The target was a putative ATP-dependent zinc protease domain-containing protein: MVRVIIKPFEKVRLYGKKVIEIIAKIDTGAYRSSIDKELAEELELREVGEKGFRSSLGRERRKLVKLKFELAGKLIETEVSVADRSRMKYKMIVGRRDLKGFSVKID

The starting binder was a nanobody (VHH): EVQLVESGGGLVQAGGSLRLSCAASGSISSFLVVGWYRQAPGKQRVVVASIDNDGTPFYSNSVKGRFTISRDNAKNTVYLQMNSLKPEDTAVYYCWLLDRSGEDYWGQGTQVTVSS

The predicted pose of the binder on its target:
């Protein structure tokens, strides 16, 4: 199966209550994808669990929500963590778990 | 439950045209987006074109300017007009519908083969 080439920042189409297009950061240093709390609420994403995560401020627990999104033409359905990314430039990161079949091209 | 039936695939020479149809049966009054994906041999299934419930179309870069998606609400049918076909367009084309509850439905696929 030929891998799809992507850049470190890619347009994604998020599917929930409505369709939202954003630029996501492709973050190979993260295992799980993460989405901003307000964006998850706007899309009305369904909570499916909770997991502990490490951060610079110590350990925290984050909700997991079900998300269907399109990255570089490929439809992905996965569980993403919800975090407060209100002060971050990118409201979504895509982690290694959701990058199967992709190769990241660094310029 | 929604069922999607594709038609219009076939063999065509490069530069030719084909029109794919996707007829939806069942209840689709609350759909969010409907469109087409394709999968070529040895490649992953990727989007070709879609149209959301307000009529806004989306096209992948590889088909912009050559393909046109349209919808006939009276017939519950979505069309993909494919012009200026290239051998690279050879694939199985799948109709895809996502309803507002988050459920998606796929057609069985129709083969499009473009010979040089």
């Amino acid at each position: 199966m030929v891998r799809v080439i992507i850049k470190p920042f890619e347009k994604v189409r998020l599917y929930g209550k409505k369709v939202i297009e954003i630029i996501a950061k492709i973050d190979t240093g993260a295992y799980r994808s993460s989405i901003d709390k307000e964006l998850a609420e706007e899309l009305e994403l369904r909570e499916v669990g909770e997991k502990g995560f490490r951060s610079s401020l110590g350990r925290e627990r984050r909700k997991l929500v079900k998300l269907k999104f399109e990255l570089a033409g490929k439809l992905i359905e996965t569980e993403v963590s919800v975090a407060d990314r209100s002060r971050m430039k990118y409201k979504m990161i895509v982690g290694r778990r959701d990058l199967k079949g992709f190769s990241v091209k660094i310029d | 439950e929604v069922q999607l039936v594709e038609s219009g695939g076939g063999l065509v020479q490069a530069g030719g045209s084909l029109r794919l149809s996707c007829a939806a049966s069942g209840s689709i009054s609350s759909f969010l987006v409907v469109g087409w994906y394709r999968q070529a041999p040895g490649k992953q299934r990727v989007v070709v074109a879609s149209i959301d419930n307000d009529g806004t179309p989306f096209y992948s870069n590889s088909v912009k300017g050559r393909f046109t998606i349209s919808r006939d609400n009276a017939k519950n049918t979505v069309y993909l007009q494919m012009n200026s076909l290239k051998p690279e367009d050879t694939a199985v084309y799948y109709c895809w519908l996502l309803d507002r509850s988050g459920e998606d439905y796929w057609g069985q696929g129709t083969q499009v083969t473009v010979s040089s």

The site lay mostly on the target's strands, where Y15, V19 and L75 offered nonpolar surface among the charged R13, K68 and E70. The nanobody met it with all three CDRs and its framework. Binder V33, W96 and L98 rested against Y15, while binder Y37 and Q44 made hydrogen bonds to target E70 and K74, respectively. Numbering is sequential along each chain. Nothing here was measured; every structure and outcome was computed.

The first candidate swapped L to R at position 32, S to P at 50 and F to L at 58. Judged against the starting design, our initial incumbent, it had greatly diminished predicted binding and could not be placed reliably. Binder L32 had touched target K18 and V19, while S50 and F58 had engaged target R13. Arginine brings positive charge near a lysine and proline lacks serine's hydroxyl, so either may have hurt.

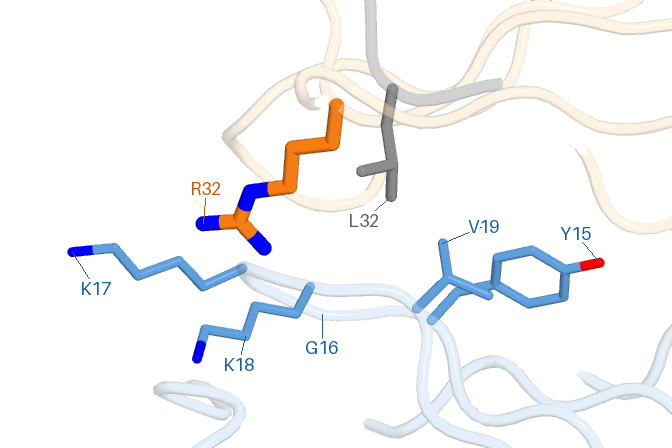
L to R at position 32 near target K18 and V19, with the old side chain gray, the new one orange and target residues blue. In every panel, a dashed line is a polar contact in that particular model; a bond that most other predictions lack is treated as absent in the text.

The next candidate, L to V at position 98 in CDR3, was predicted to perform far worse than the incumbent. The leucine had lain against target Y15 and K68, and without it no dependable binding mode emerged. Valine is also hydrophobic, but it is shorter and branches nearer the backbone, so leucine's reach and shape probably mattered.

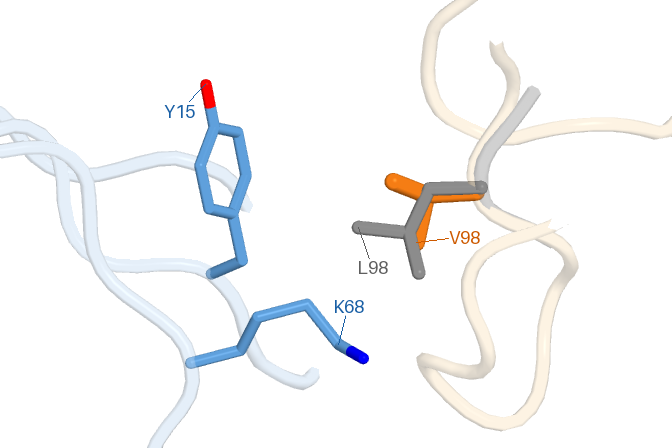
L to V at position 98, overlaid on the earlier pose, with target Y15 and K68.

For L to Y at position 32, F to E at 58 and L to I at 98, the computed outcome was strongly negative for binding. The pose was too uncertain to show whether glutamate paired with target R13. Isoleucine branches early, as valine does, and may have fitted poorly against target Y15, though the other swaps could share the blame.

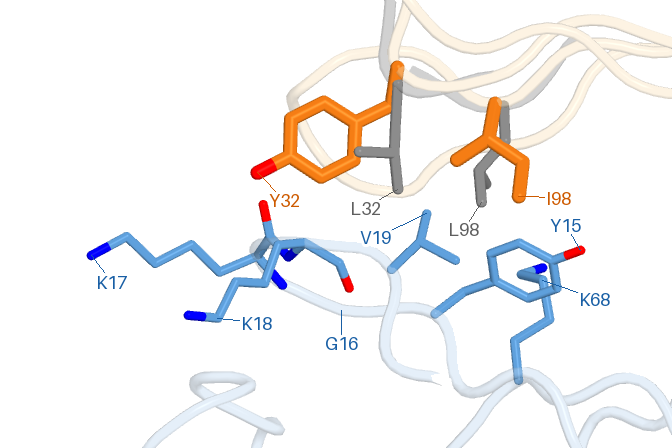
L to Y at position 32 and L to I at 98, overlaid on the earlier pose, with target Y15, K18, V19 and K68.

According to the model, G to L at position 102 increased binding, and this candidate became the incumbent. The glycine in CDR3 had only grazed target K68. Leucine settled against target Y15 and G16, and its backbone hydrogen-bonded to K68. The likely benefit was extra nonpolar cover around the tyrosine, where glycine had no side chain to offer.

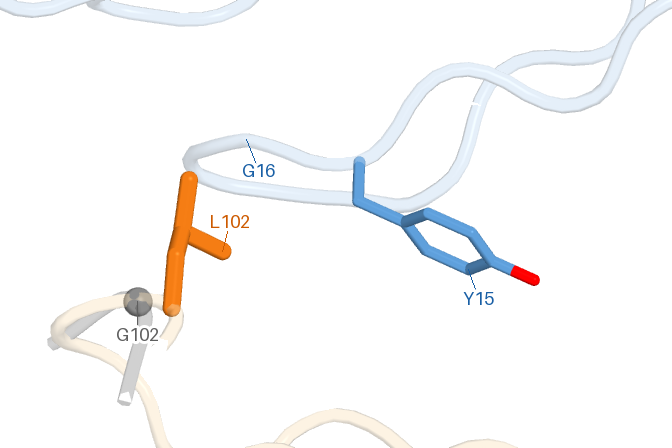
G to L at position 102, with target Y15 and G16.

Judged against this incumbent, L to G at position 32 with V to T at 33 was predicted to weaken binding sharply, and left the binder's placement unresolved. Both CDR1 residues had contacted target Y15, with L32 also reaching K18 and V19. Removing one side chain and making the other polar plausibly stripped away hydrophobic contact.

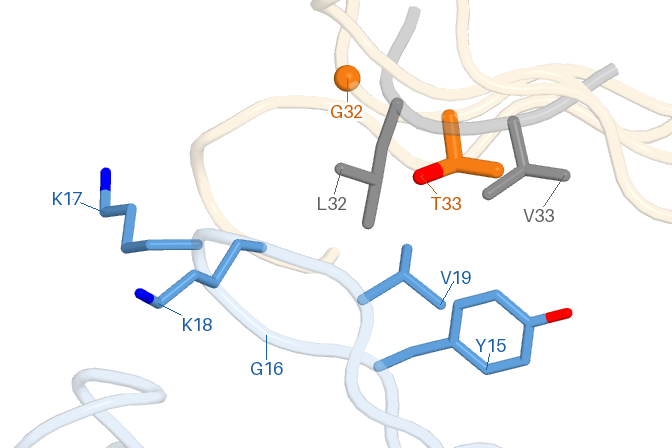
L to G at position 32 and V to T at 33, with target Y15, K18 and V19.

A candidate with L to P at position 98 and L to M at 102 performed far worse in prediction, without a trustworthy pose. Both leucines had touched target Y15. Proline shortens the side chain and constrains the backbone, so it may have been enough alone, and we learned little about methionine.

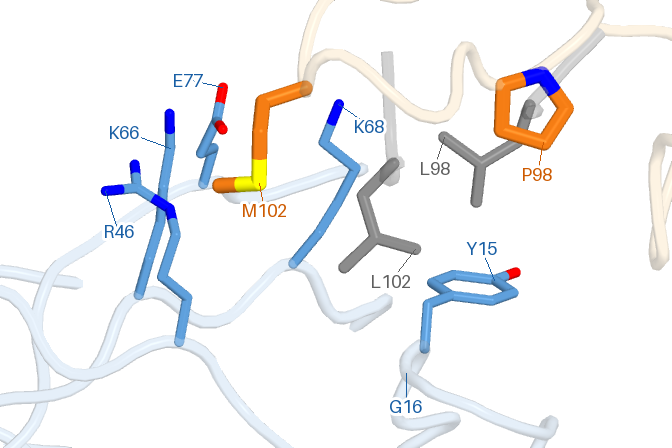
L to P at position 98 and L to M at 102, overlaid on the earlier pose, with target Y15, G16 and K68.

Swapping L to A at position 32, V to P at 33 and L to G at 98 gave a heavily negative computed outcome. No clear complex formed in the model. All three original side chains had leaned on target Y15, and their replacements presumably left much of its ring uncovered.

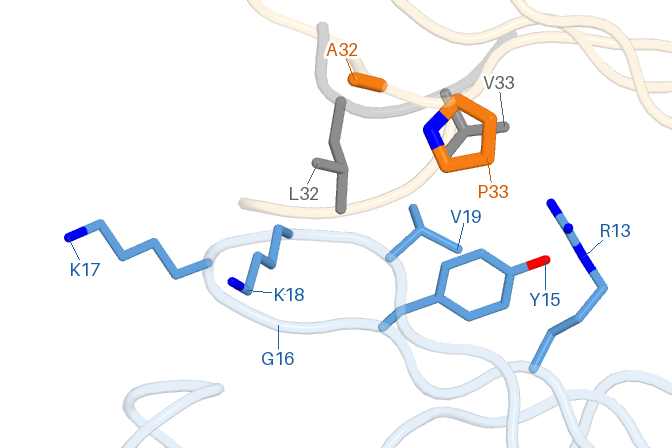
L to A at position 32 and V to P at 33, overlaid on the earlier pose, with target R13, Y15, K18 and V19.

In the model, D to E at position 52 with F to H at 58 increased binding, and both CDR2 swaps were carried forward. The longer glutamate lay against target V19, which aspartate had hardly reached. Histidine kept a flat ring against target R13 and added a hydrogen bond to it. These gains apparently outweighed the loss of hydrogen bonds from binder S50 to R13 and from the L102 backbone to target K68, although neither swap was tested alone.

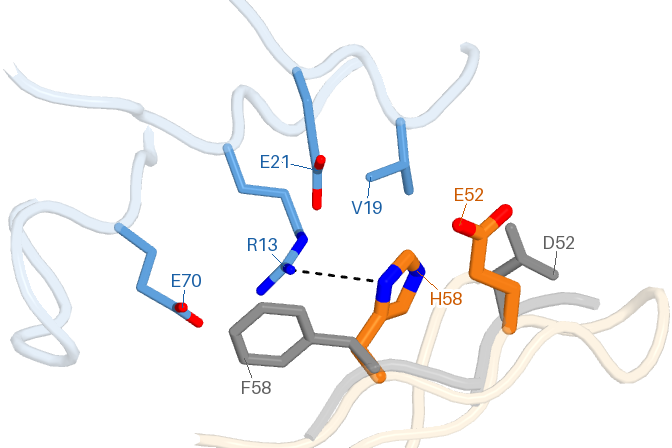
D to E at position 52 and F to H at 58, with target R13, V19 and E21.

Judged against the updated incumbent, V to M at position 33, L to D at 102 and D to Y at 104 greatly reduced predicted binding. There was no reliable pose to inspect. Tyrosine could not keep the salt bridge from binder D104 to target K68, and the other swaps altered residues touching target Y15, so several causes were possible.

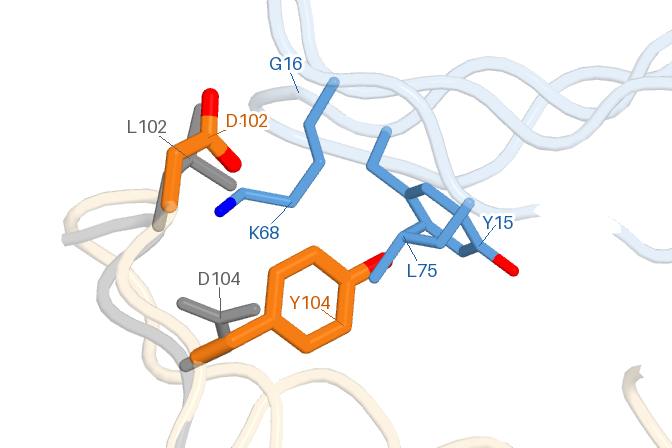
L to D at position 102 and D to Y at 104, overlaid on the earlier pose, with target Y15, G16 and K68.

The candidate carrying R to E at position 100 and L to Y at 102 was predicted to perform far worse. Glutamate gave up the arginine's hydrogen bond to the backbone of target K17. Tyrosine made plenty of contact, spreading across target Y15, K66, L67 and K68 and bonding to their stretch of backbone at Y15 and K68. However, binder L32 slipped from target Y15 and V19 toward K17, and binder G42 lost its backbone bond to target V2. The bulkier ring may have shifted the whole nanobody.

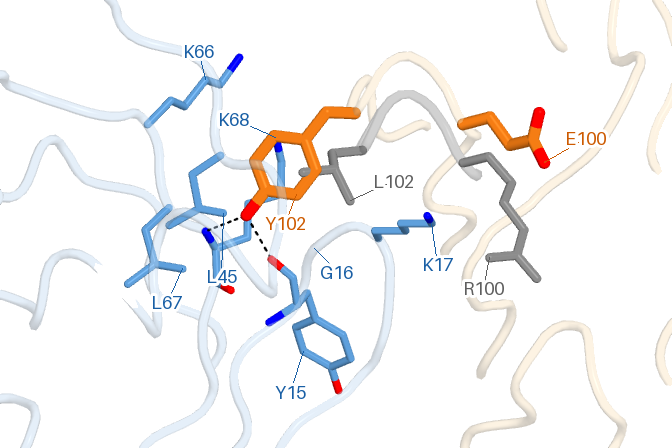
R to E at position 100 and L to Y at 102, with target Y15, K17, K66, L67 and K68.

With L to H at position 32, L to Q at 98 and D to S at 104, the computed effect on binding was steeply negative and the docking uncertain. Polar groups replaced the leucines beside target Y15, and serine removed the charge that had paired with target K68. Any of these could have contributed.

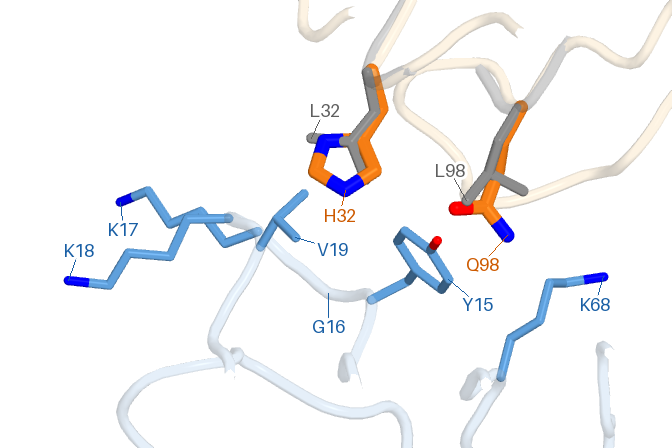
L to H at position 32 and L to Q at 98, overlaid on the earlier pose, with target Y15, V19 and K68.

According to the model, L to F at position 102 decreased binding by a wide margin. Phenylalanine kept contact with target G16 and regained the backbone bond to K68, but touched K17 instead of Y15. Binder L32 also left Y15, and binder D104 stayed against K68 without its salt bridge. As with tyrosine, a large ring here seemed to disturb contacts elsewhere.

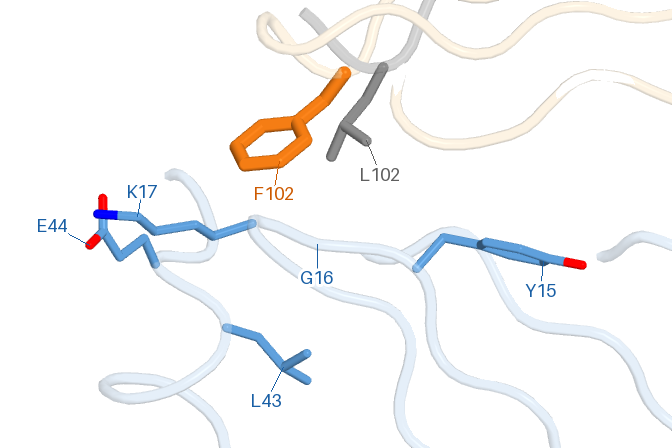
L to F at position 102, with target Y15, G16 and K17.

Judged against the incumbent, L to P at position 98, R to Y at 100 and D to E at 104 gave much poorer predicted binding and no convincing arrangement. Glutamate preserved the charge that had faced target K68, but proline again removed a leucine from target Y15. That was the likeliest cause, though it was not isolated.

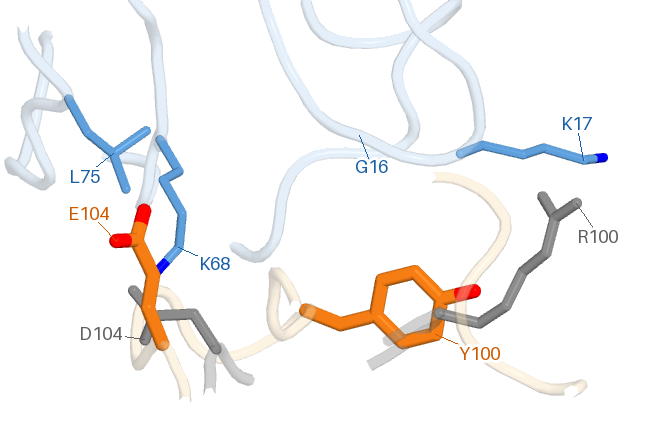
R to Y at position 100 and D to E at 104, overlaid on the earlier pose, with target G16, K17 and K68.

The candidate with D to Q at position 54, T to K at 56 and R to I at 100 performed better in prediction and took over as incumbent. Positions 54 and 56 had no persistent target contact before or after, and isoleucine lost the arginine's bond to the target K17 backbone. The contacts did not explain the gain, but they suggested that this bond was dispensable.

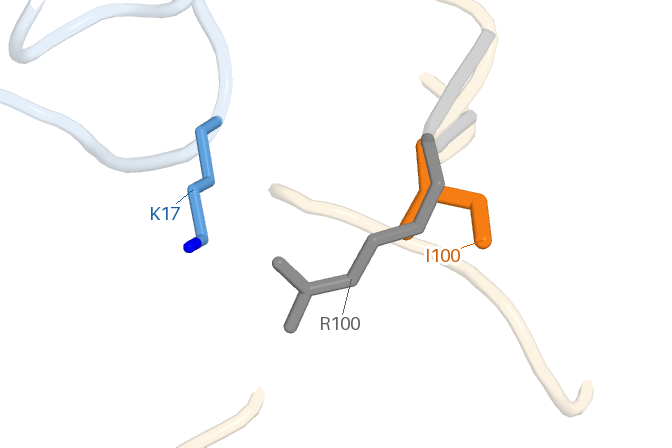
R to I at position 100, with target K17.

For L to K at position 98, L to P at 102 and D to P at 104, the computed outcome was severely negative, with no settled pose. Lysine would put positive charge near target K68 just as that residue lost its acidic partner, and the prolines may have distorted CDR3.

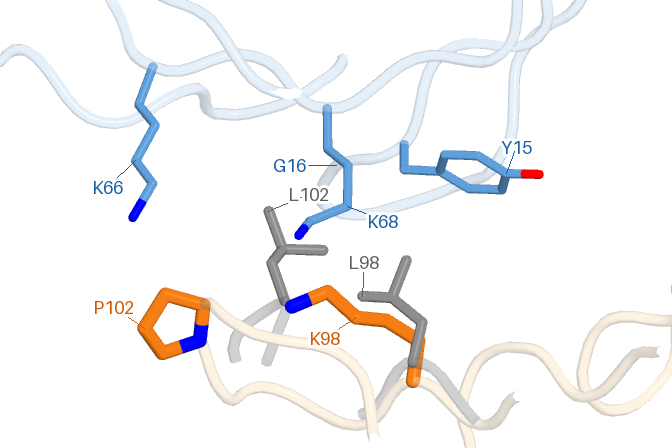
L to K at position 98 and L to P at 102, overlaid on the earlier pose, with target Y15, G16 and K68.

In the model, L to D at position 102 decreased binding, so the leucine stayed. Aspartate traded contact with target G16 for salt bridges to K66 and K68 and a backbone bond to K68, while binder D104 lost its own bridge to K68. The acids may have competed for that lysine, and exposed ion pairs often repay little of the cost of shedding water.

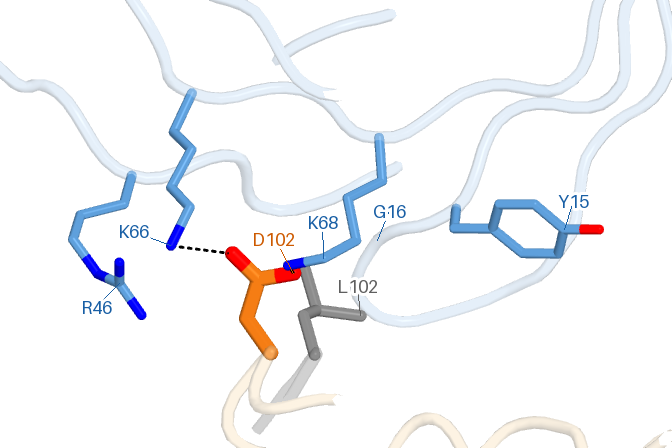
L to D at position 102, with target G16, K66 and K68.

The best design overall carried G to L at position 102, D to E at 52, F to H at 58, D to Q at 54, T to K at 56 and R to I at 100. It had a confidently modelled interface and far better predicted binding than the start.

Its sequence was: EVQLVESGGGLVQAGGSLRLSCAASGSISSFLVVGWYRQAPGKQRVVVASIENQGKPHYSNSVKGRFTISRDNAKNTVYLQMNSLKPEDTAVYYCWLLDISLEDYWGQGTQVTVSS

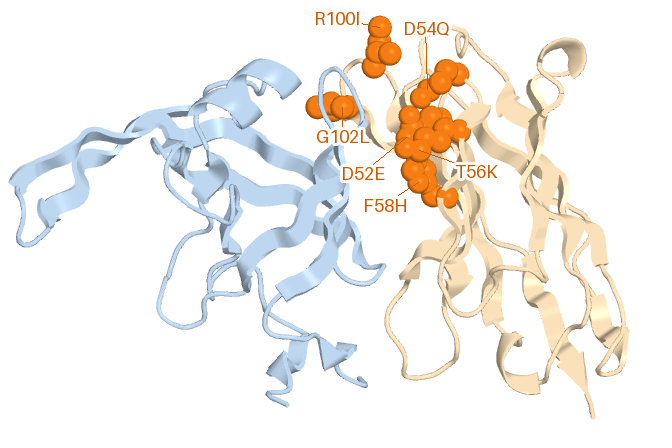
The whole final complex, with the target pale blue, the binder pale orange and side chains that differ from the start as orange spheres.

For this target, the predictions favored nonpolar cover around Y15, supplied by binder L32, V33, W96 and L98. The evidence was clearest for leucine at 98, where valine alone caused a large predicted loss; positions 32 and 33 changed only alongside other swaps. At binder position 102, beside target G16, leucine was preferred to glycine, phenylalanine and aspartate.

Around that core, the favored design kept an acid at binder position 104 for target K68, placed E52 against target V19, and used the polar ring of H58 to hydrogen-bond with target R13 and E21. Its framework held target E70 through Y37, V2 through G42 and Q44, and G73 through V46 and V47, although none of these binder positions was varied. The predictions argued against shrinking or adding polarity to the side chains around target Y15, putting an aromatic ring at binder position 102, or adding contacts that displaced the salt bridge from binder D104 to target K68.